**Questions Put to a Nanobody on an ATP Synthase Subunit**

How does a small protein hold a surface that is mostly greasy β-strand but fringed with charge? Such a site offers oily side chains to cover, exposed backbone to hydrogen-bond, and a few acids and lysines that punish a mismatched partner. The target is the N-terminal domain of the ATP synthase F1 delta/epsilon subunit, part of the enzyme's rotating central stalk. The binder is a nanobody, which reaches its target mainly through three loops, CDR1 to CDR3.

All structures and outcomes here are computed, not measured. Whether any of these designs really binds is unknown.

Residues are numbered sequentially along each chain, so the nanobody numbers may differ from antibody schemes.

Target: MHLEIVTPEASLVSGEVESVTVPGANGPFQMLNNHAAIVSTLVKGEVKFLGNPSIAEGYENKLSKDKDGKWVMEINSGTVQMADNKIIVLAD

Starting nanobody: EVQLVESGGGVVQPGGSLRLSCVASRISVEGSVIAWYRQTPGNQRDWLATILGFGVTKYADSVKGRFTVSRDNAKNTVYLQMNSLRPEDTALYYCRDLITNYWGQGTLVTVSS

Structure prediction before any mutation:
Amino acid sequence: MHLEIVTPEASLVSGEVESVTVPGANGPFQMLNNHAAIVSTLVKGEVKFLGNPSIAEGYENKLSKDKDGKWVMEINSGTVQMADNKIIVLAD
Amino acid sequence: EVQLVESGGGVVQPGGSLRLSCVASRISVEGSVIAWYRQTPGNQRDWLATILGFGVTKYADSVKGRFTVSRDNAKNTVYLQMNSLRPEDTALYYCRDLITNYWGQGTLVTVSS
């Protein structure tokens, strides 16, 4: 499935991933391939994803890797949209 | 290739209104993230508003309450309704698809008495 993480200023992450976990208002939740269409508000927390997507130049220090090899990006708030195996995270 | 075409710019008096249009080709505005920016000479482009595919909107503080972004999926068009315009809103206005990073050509808005 395809992940886009964008801000109003730039696209930060773009590419294919196996899983995405986002900090939902009712706790973290994971999205996998063929997940039903959703839109959800995100709270302060971590966006985690497994794969090798492209990361925008100059933003590499905003991401880290956890013990399981997943990319981790902290956000203050945001919105996630999932449809047709395409995930868009608008991060604040 | 993706094309975004802005229109609706013009000359308007302070306190007036304009609605800008951004017509997209080769992408669906419903499945994308479309944003509006403006630029004055010698300055960087300033972000104004963003709309996601399900109609979630976000605004810069400078325009919140005066500008409204909306979308018509049947026409593949994103709008920027600009109310209570001020001379400092004079700028070249662009739409941008944040997913593909394509920009429109811009439409000029001039606010003067």
């Amino acid at each position: 499935m395809h992940l886009e993480i964008v801000t109003p200023e730039a696209s930060l992450v773009s590419g294919e991933v196996e899983s995405v976990t986002v900090p939902g208002a009712n706790g973290p939740f994971q999205m996998l391939n063929n997940h039903a269409a959703i839109v959800s508000t995100l709270v302060k927390g971590e966006v985690k994803f497994l794969g090798n997507p492209s990361i925008a130049e100059g933003y590499e220090n905003k991401l880290s890797k956890d013990k399981d090899g997943k990319w981790v990006m902290e956000i203050n708030s945001g919105t996630v949209q999932m449809a047709d195996n395409k995930i868009i995270v608008l991060a604040d | 290739e993706v094309q975004l075409v802005e229109s609706g710019g013009g000359v308007v008096q302070p306190g007036g209104s304009l609605r800008l249009s951004c017509v997209a080709s080769r992408i669906s505005v419903e499945g994308s993230v479309i944003a509006w920016y403006r630029q004055t000479p010698g300055n960087q482009r300033d972000w104004l508003a963003t709309i996601l595919g399900f109609g979630v909107t976000k605004y810069a503080d400078s325009v919140k309450g005066r500008f409204t972004v909306s979308r018509d999926n049947a026409k593949n068009t994103v709008y920027l309704q600009m109310n209570s315009l001020r001379p400092e809103d004079t700028a070249l206005y662009y739409c941008r698809d944040l997913i593909t990073n394509y920009w429109g050509q811009g439409t000029l808005v001039t606010v003067s008495s």

On the target, V6, V39, I88 and L90 supply much of the grease, while E4, E9, K86 and D92 bring charge. Each step below changes the working design, meaning the best one so far, and is compared with it.

1. Hey, F54G together with V56R: good idea or bad idea for binding? Both binder residues sit in CDR2. F54 lies against the target's V39 and Q81, and its backbone hydrogen-bonds to Q81; V56 rests on T79. Bad idea: predicted binding drops sharply, and the working design stays as it was. The model can no longer place either new residue reliably against the target. One substitution strips away a large aromatic side chain and the other adds a positive charge, so the loss of greasy cover is a likely cause, but the pair cannot be separated.

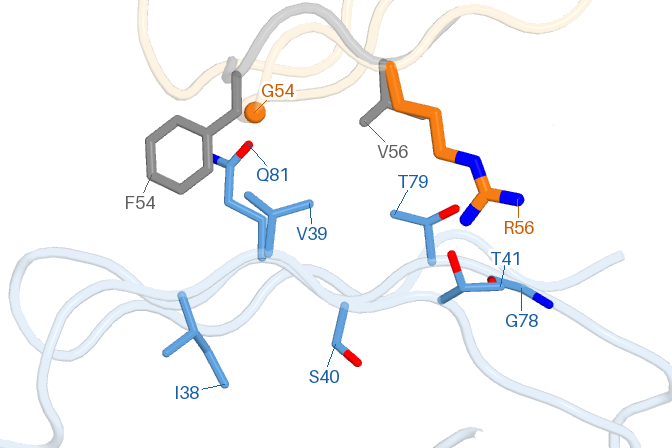
F54G and V56R on the binder, laid onto the earlier design's pose, near target residues V39, T79 and Q81; the old side chains are gray, the new ones orange and the target's residues blue. Dashes in these pictures mark polar contacts in a single prediction; a bond that most other predictions lack is treated as absent in the text.

2. Would the V56I variant hurt the binder's grip on the target? V56, in CDR2, touches the target's T79. No, predicted binding should hold about steady, so the substitution is not carried forward. I56 keeps T79 and also reaches V39, as a slightly larger greasy side chain might. Meanwhile, the neighboring F54 loses its backbone hydrogen bond to Q81. The gain and the loss may roughly cancel.

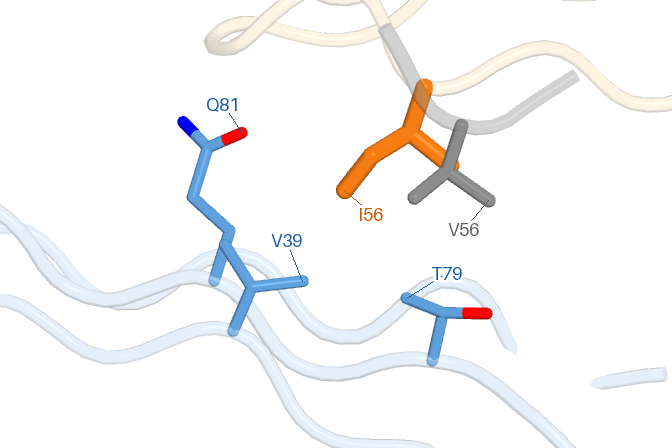
V56I on the binder, with target residues V39, T79 and Q81.

3. Is binding to the target preserved, improved, or reduced following I99Q? I99 is a CDR3 residue set against the target's E4 and I88. Reduced, according to the prediction, and the working design is kept. Q99 has no dependable placement in the model. A polar amide is probably a poorer partner for I88 than the oily side chain it replaces.

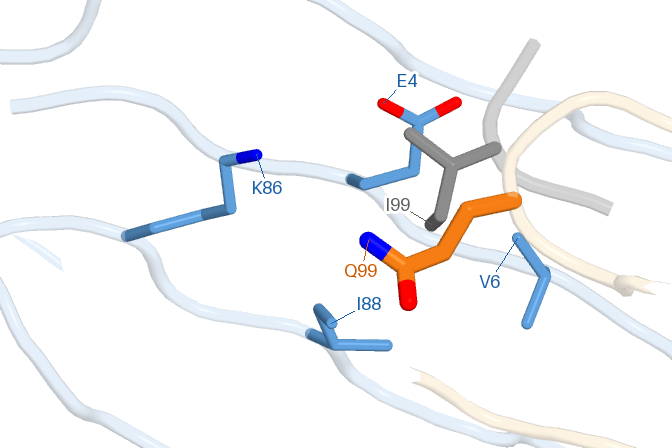
I99Q on the binder, with target residues E4, V6, K86 and I88.

4. Does the variant carrying both F54L and L98I still hold onto the target as well as before? In CDR2, F54 covers V39 and Q81 and hydrogen-bonds to Q81 through its backbone. In CDR3, L98 only grazes V6, T7, P8 and S11. Yes, and even better, by prediction; both substitutions enter the working design. L54 keeps all of F54's contacts, while I98 settles firmly against V6, P8, A10 and S11. V56 also gains contact with V39. The fuller contact at 98 is a plausible source of the gain, though the two substitutions were made together and neither can claim it.

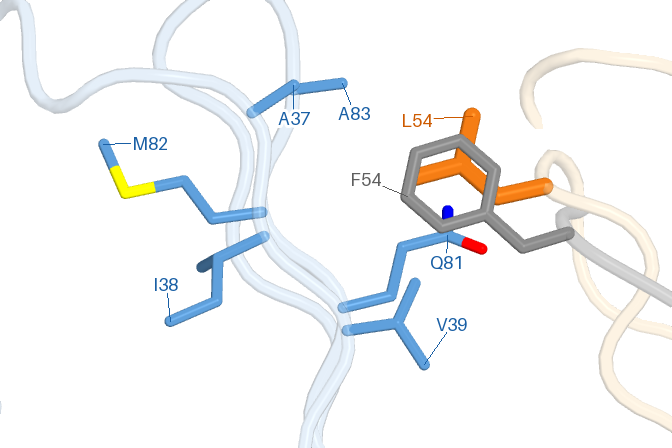
F54L on the binder, with target residues V39, Q81, M82 and A83.

5. True or false: T50V makes the binder a weaker binder of the target. T50, in CDR2, makes only light contact with the target's L90. False; it is predicted to become a stronger binder, and V50 joins the working design. The contacts explain little of this. V50 still meets L90 only lightly, and V33 in CDR1 loses its contact with V6. Swapping a hydroxyl for a purely greasy side chain beside L90 may help, but that is a tentative reading.

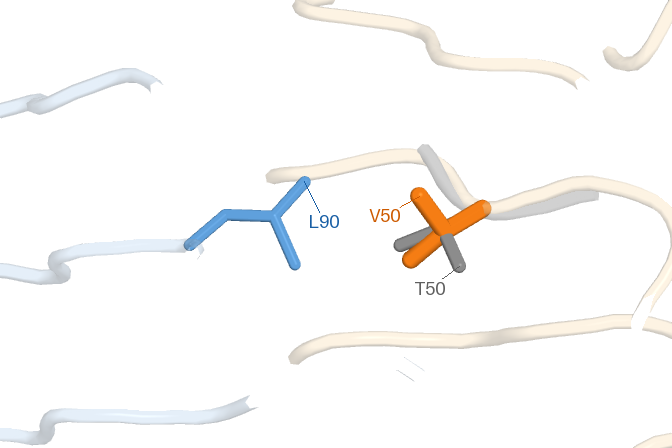
T50V on the binder, with target residue L90.

6. What is the net effect on binding when the working design is altered to give the K58W variant? K58, in CDR2, rests on L90 and forms a salt bridge with D92, an apparently well-matched pairing of opposite charges. A net gain in predicted binding, and W58 is carried forward. The salt bridge is gone, but W58 spreads over P8, G78, L90, A91 and D92 and hydrogen-bonds to T79. V33 regains V6, and V50 now sits properly against L90. A broad aromatic surface seems to be worth more here than one charge pair.

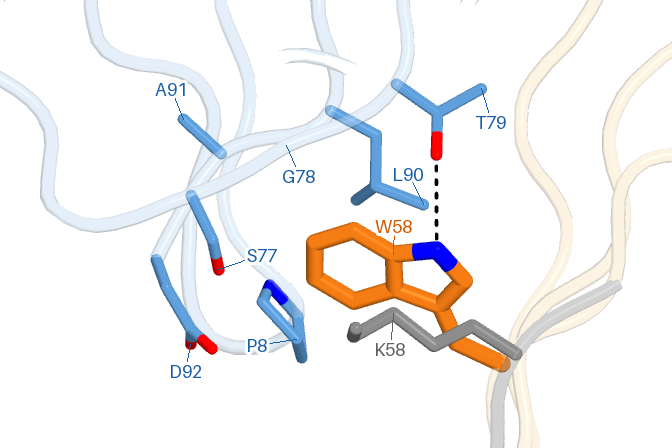
K58W on the binder, with target residues P8, G78, T79, L90, A91 and D92.

7. Hey, L54F: good idea or bad idea for binding? This puts the starting residue back into the improved CDR2, where L54 covers V39 and Q81 and keeps a backbone hydrogen bond to Q81. Neither, really: predicted binding holds about steady, and L54 stays. F54 retains those contacts and adds A83, but contacts disappear nearby: V50 with L90, L52 with I88, and V56 with V39. Both side chains are large and greasy, which may be what matters most at this position.

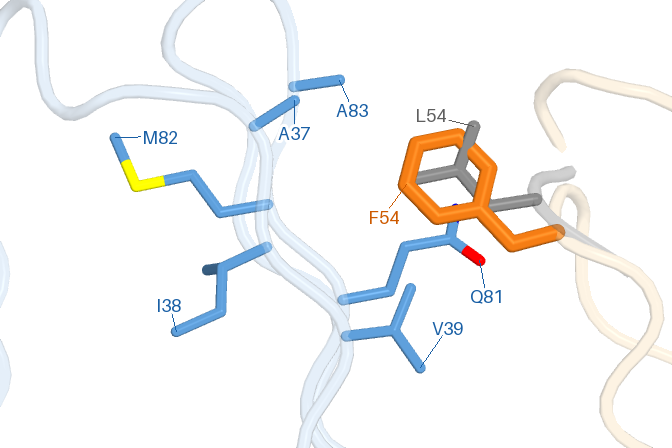
L54F on the binder, with target residues V39, Q81, M82 and A83.

8. Would the L52R variant hurt the binder's grip on the target? L52, in the middle of CDR2, lies against Q81, I88 and L90. Yes, it is predicted to weaken binding greatly, and the working design is unchanged. The model finds no trustworthy position for R52 on the target. A positive charge facing I88 and L90 is a likely culprit, since neither can repay the cost of burying it.

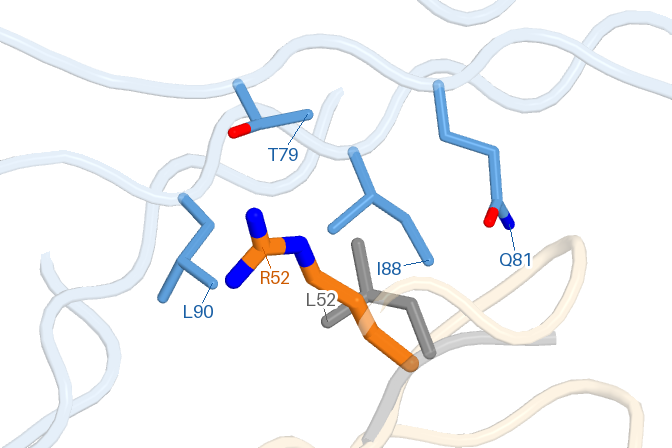
L52R on the binder, laid onto the earlier design's pose, with target residues T79, Q81, I88 and L90.

9. Is binding to the target preserved, improved, or reduced following W58N? W58 is the broad CDR2 contact that covers P8, G78, L90, A91 and D92 and hydrogen-bonds to T79. Reduced, and by a large margin in the prediction, so W58 remains. N58 retains only a slight touch on L90. A small polar side chain probably cannot cover the area that the tryptophan did.

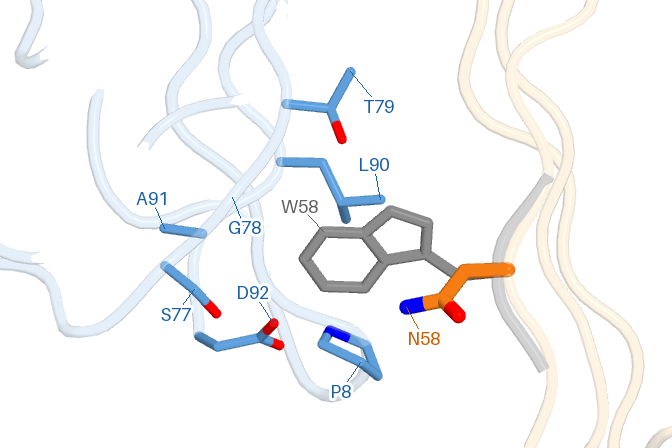
W58N on the binder, with target residues P8, G78, T79, L90, A91 and D92.

10. Does the L54E variant still hold onto the target as well as before? L54 sits against V39 and Q81 in CDR2, with its backbone bonded to Q81. No, it is predicted to hold on far less well, and L54 is kept. E54 cannot be placed with any certainty. A negative charge is a poor match for V39, and that mismatch is the likely reason.

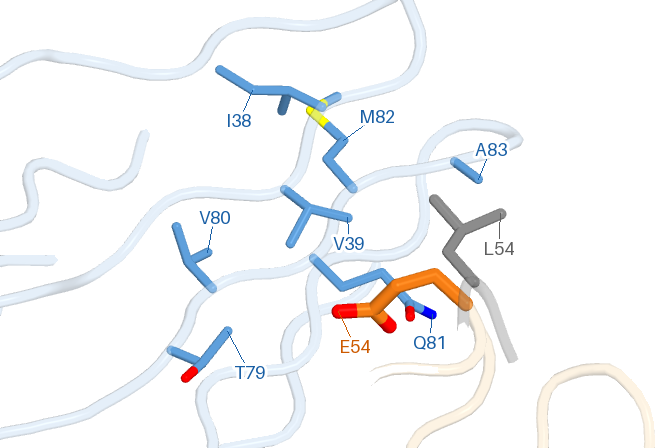
L54E on the binder, laid onto the earlier design's pose, with target residues V39, Q81, M82 and A83.

11. True or false: L52P makes the binder a weaker binder of the target. L52 contacts Q81, I88 and L90 from CDR2. True, it is predicted to become weaker, and the working design stands. P52 just brushes Q81 and L90 and loses I88. Elsewhere, V56 lets go of V39 and W58 loses its hydrogen bond to T79. Proline is smaller than leucine and more rigid, which may both thin the contact and disturb the loop.

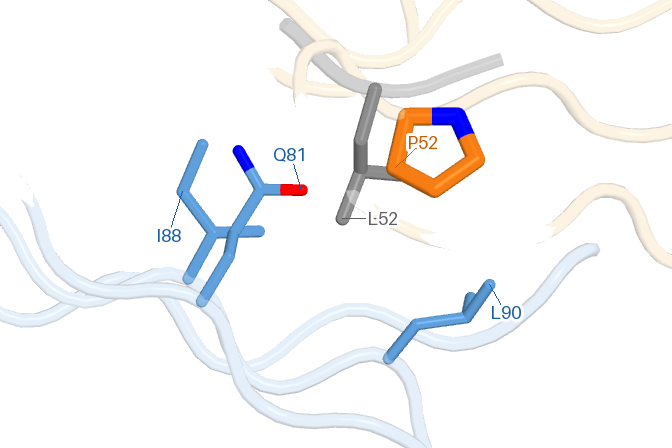
L52P on the binder, with target residues Q81, I88 and L90.

12. What is the net effect on binding when the working design is altered to give the variant with L52I and I98L? L52 covers Q81, I88 and L90 in CDR2; I98 touches V6, P8, A10 and S11 in CDR3. A large net loss in predicted binding, so neither substitution is kept. I52 merely skims Q81, and L98 keeps only A10. G53 also loses its backbone hydrogen bond to Q81, and W58 its contact with P8. All four side chains involved are greasy and similar in size, so shape may matter at one or both positions, but the pair hides which.

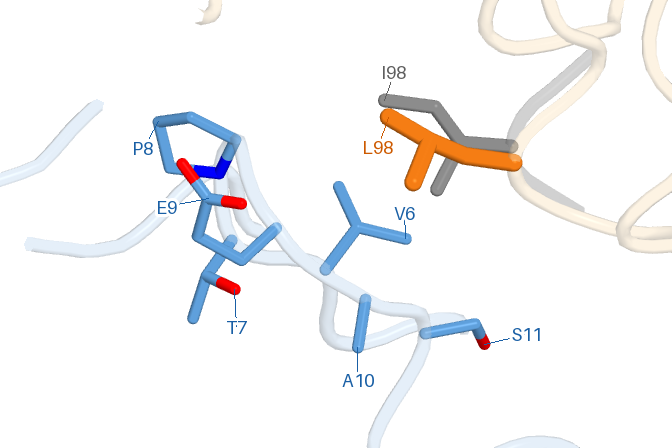
I98L on the binder, with target residues V6, P8, A10 and S11.

13. Hey, R96I: good idea or bad idea for binding? R96, in CDR3, uses its side chain to hydrogen-bond to the backbone of the target's E9. Bad idea; predicted binding drops heavily, and R96 stays. I96 has no lasting contact with the target, while V56 loses V39 and I98 loses S11. An isoleucine side chain cannot form hydrogen bonds, so the link to E9 has no replacement.

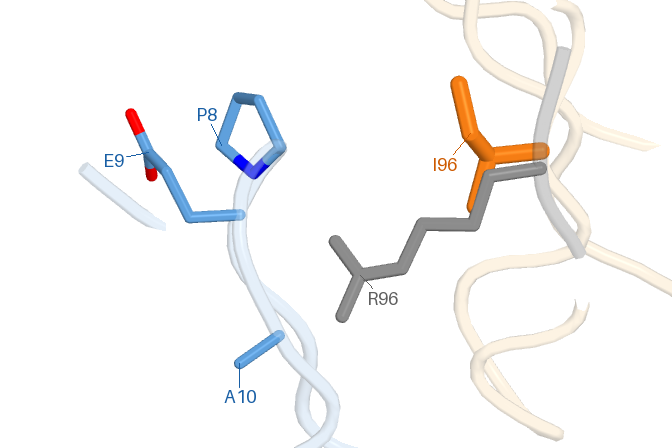
R96I on the binder, with target residues P8, E9 and A10.

14. Would the L52V variant hurt the binder's grip on the target? L52 again starts out against Q81, I88 and L90. Yes, it is predicted to weaken binding, and leucine is retained. V52 keeps all three partners, so the damage shows elsewhere: V50 loses L90, G53 its backbone hydrogen bond to Q81, and V56 its contact with V39. The shorter side chain may fill the space less fully and unsettle its neighbors.

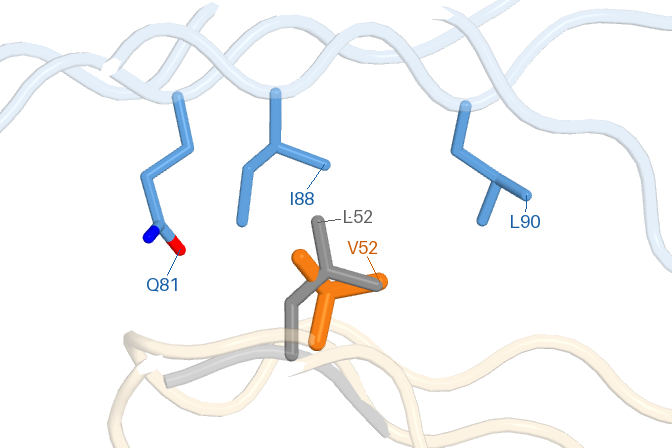
L52V on the binder, with target residues Q81, I88 and L90.

15. Is binding to the target preserved, improved, or reduced following G53Q? G53 has no side chain and meets the target through a backbone hydrogen bond to Q81. Reduced, by a wide margin in the prediction, and the glycine stays. Q53 lies against I88 but gives up the bond to Q81. G31 loses its backbone hydrogen bond to K86, V33 loses V6, and V50 loses L90. There may be little room for a bulky side chain here.

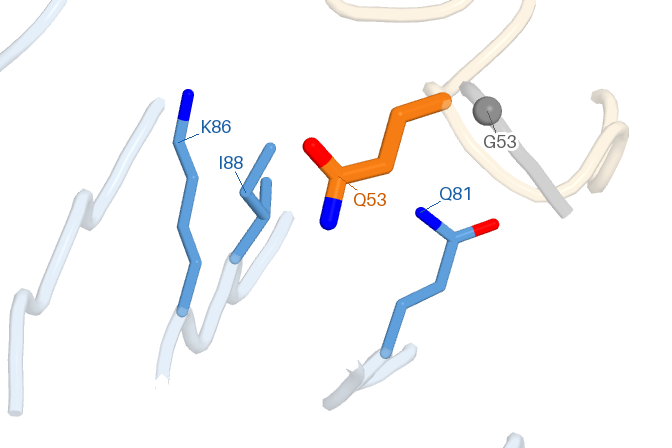
G53Q on the binder, with target residues Q81, K86 and I88.

16. Does the G53D variant still hold onto the target as well as before? The same glycine is replaced, this time by an acid that could pair with the nearby lysine, K86. No, it is predicted to hold on far less well, and G53 is kept. D53 does form a salt bridge with K86 and a hydrogen bond to Q81. Yet V33 loses V6, L54 loses V39, and W58 loses P8. The new polar contacts apparently do not pay for the lost greasy ones.

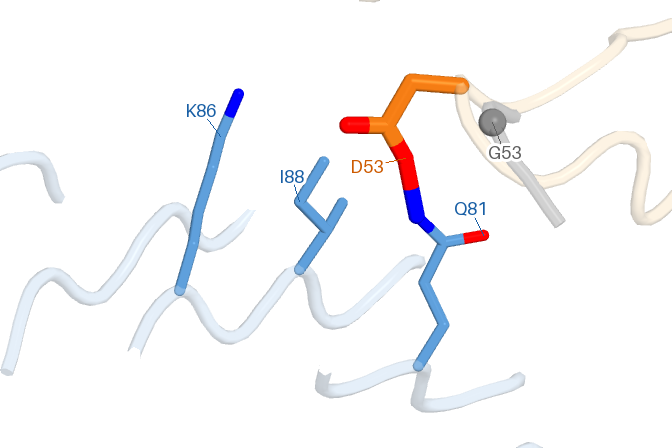
G53D on the binder, with target residues Q81, K86 and I88.

17. True or false: I34M makes the binder a weaker binder of the target. I34 belongs to CDR1 but has no steady contact with the target. False; it is predicted to become a stronger binder, and M34 joins the working design. M34 does not touch the target either, so the contacts do not explain the gain. An indirect effect within the nanobody is possible, but nothing here demonstrates it.

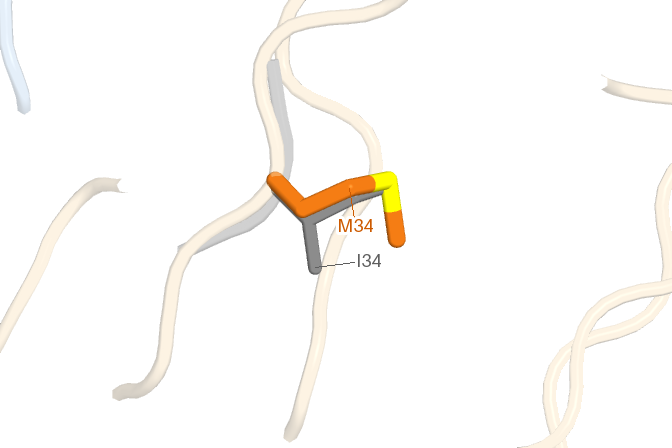
I34M on the binder, with no target residue close enough to be drawn.

Which design comes out best? It is the one carrying I34M, T50V, F54L, K58W and L98I together, and it is predicted to bind far better than the starting nanobody.

Best design: EVQLVESGGGVVQPGGSLRLSCVASRISVEGSVMAWYRQTPGNQRDWLAVILGLGVTWYADSVKGRFTVSRDNAKNTVYLQMNSLRPEDTALYYCRDIITNYWGQGTLVTVSS

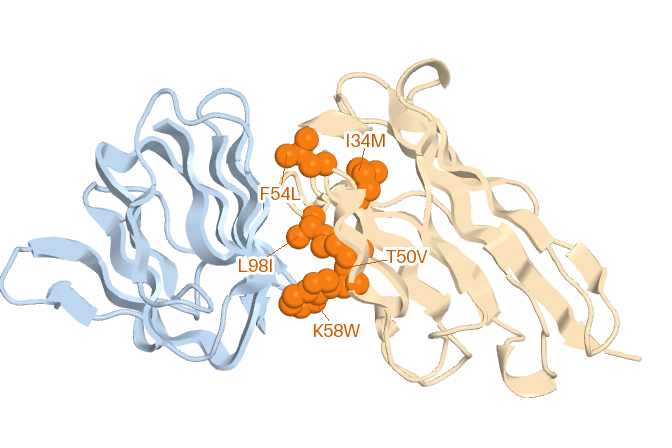
The whole final complex, with the target in pale blue, the binder in pale orange and the side chains that differ from the start as orange spheres.

What, then, does this target want from a binder? The predictions favor a greasy CDR2 with one broad aromatic residue. At 58, tryptophan is preferred to lysine and far preferred to asparagine, as it covers P8 and L90 and the residues around them. At 54, leucine and phenylalanine serve about equally well against V39 and Q81, while glutamate is strongly disfavored. Position 52 wants leucine: arginine, proline and valine all do worse, and isoleucine fails in a pair whose effects cannot be divided. Valine is favored over threonine at 50, and at 56 valine and isoleucine look interchangeable.

Position 53 is best left as glycine, since both side chains tried there cost a great deal, even the one that gains a salt bridge. In CDR3, the predictions favor arginine at 96 for its hydrogen bond to the backbone of E9, and isoleucine rather than glutamine at 99. Isoleucine also looks better than leucine at 98, though that residue was only ever changed alongside another. The preference for methionine at 34 remains unexplained.

The framework helps too: in the final model, Y37 hydrogen-bonds to the backbone of P8, and W47 rests on the same proline. What the predictions advise against is charge at 52 or 54, any side chain at 53, and trading broad greasy cover for a single polar contact.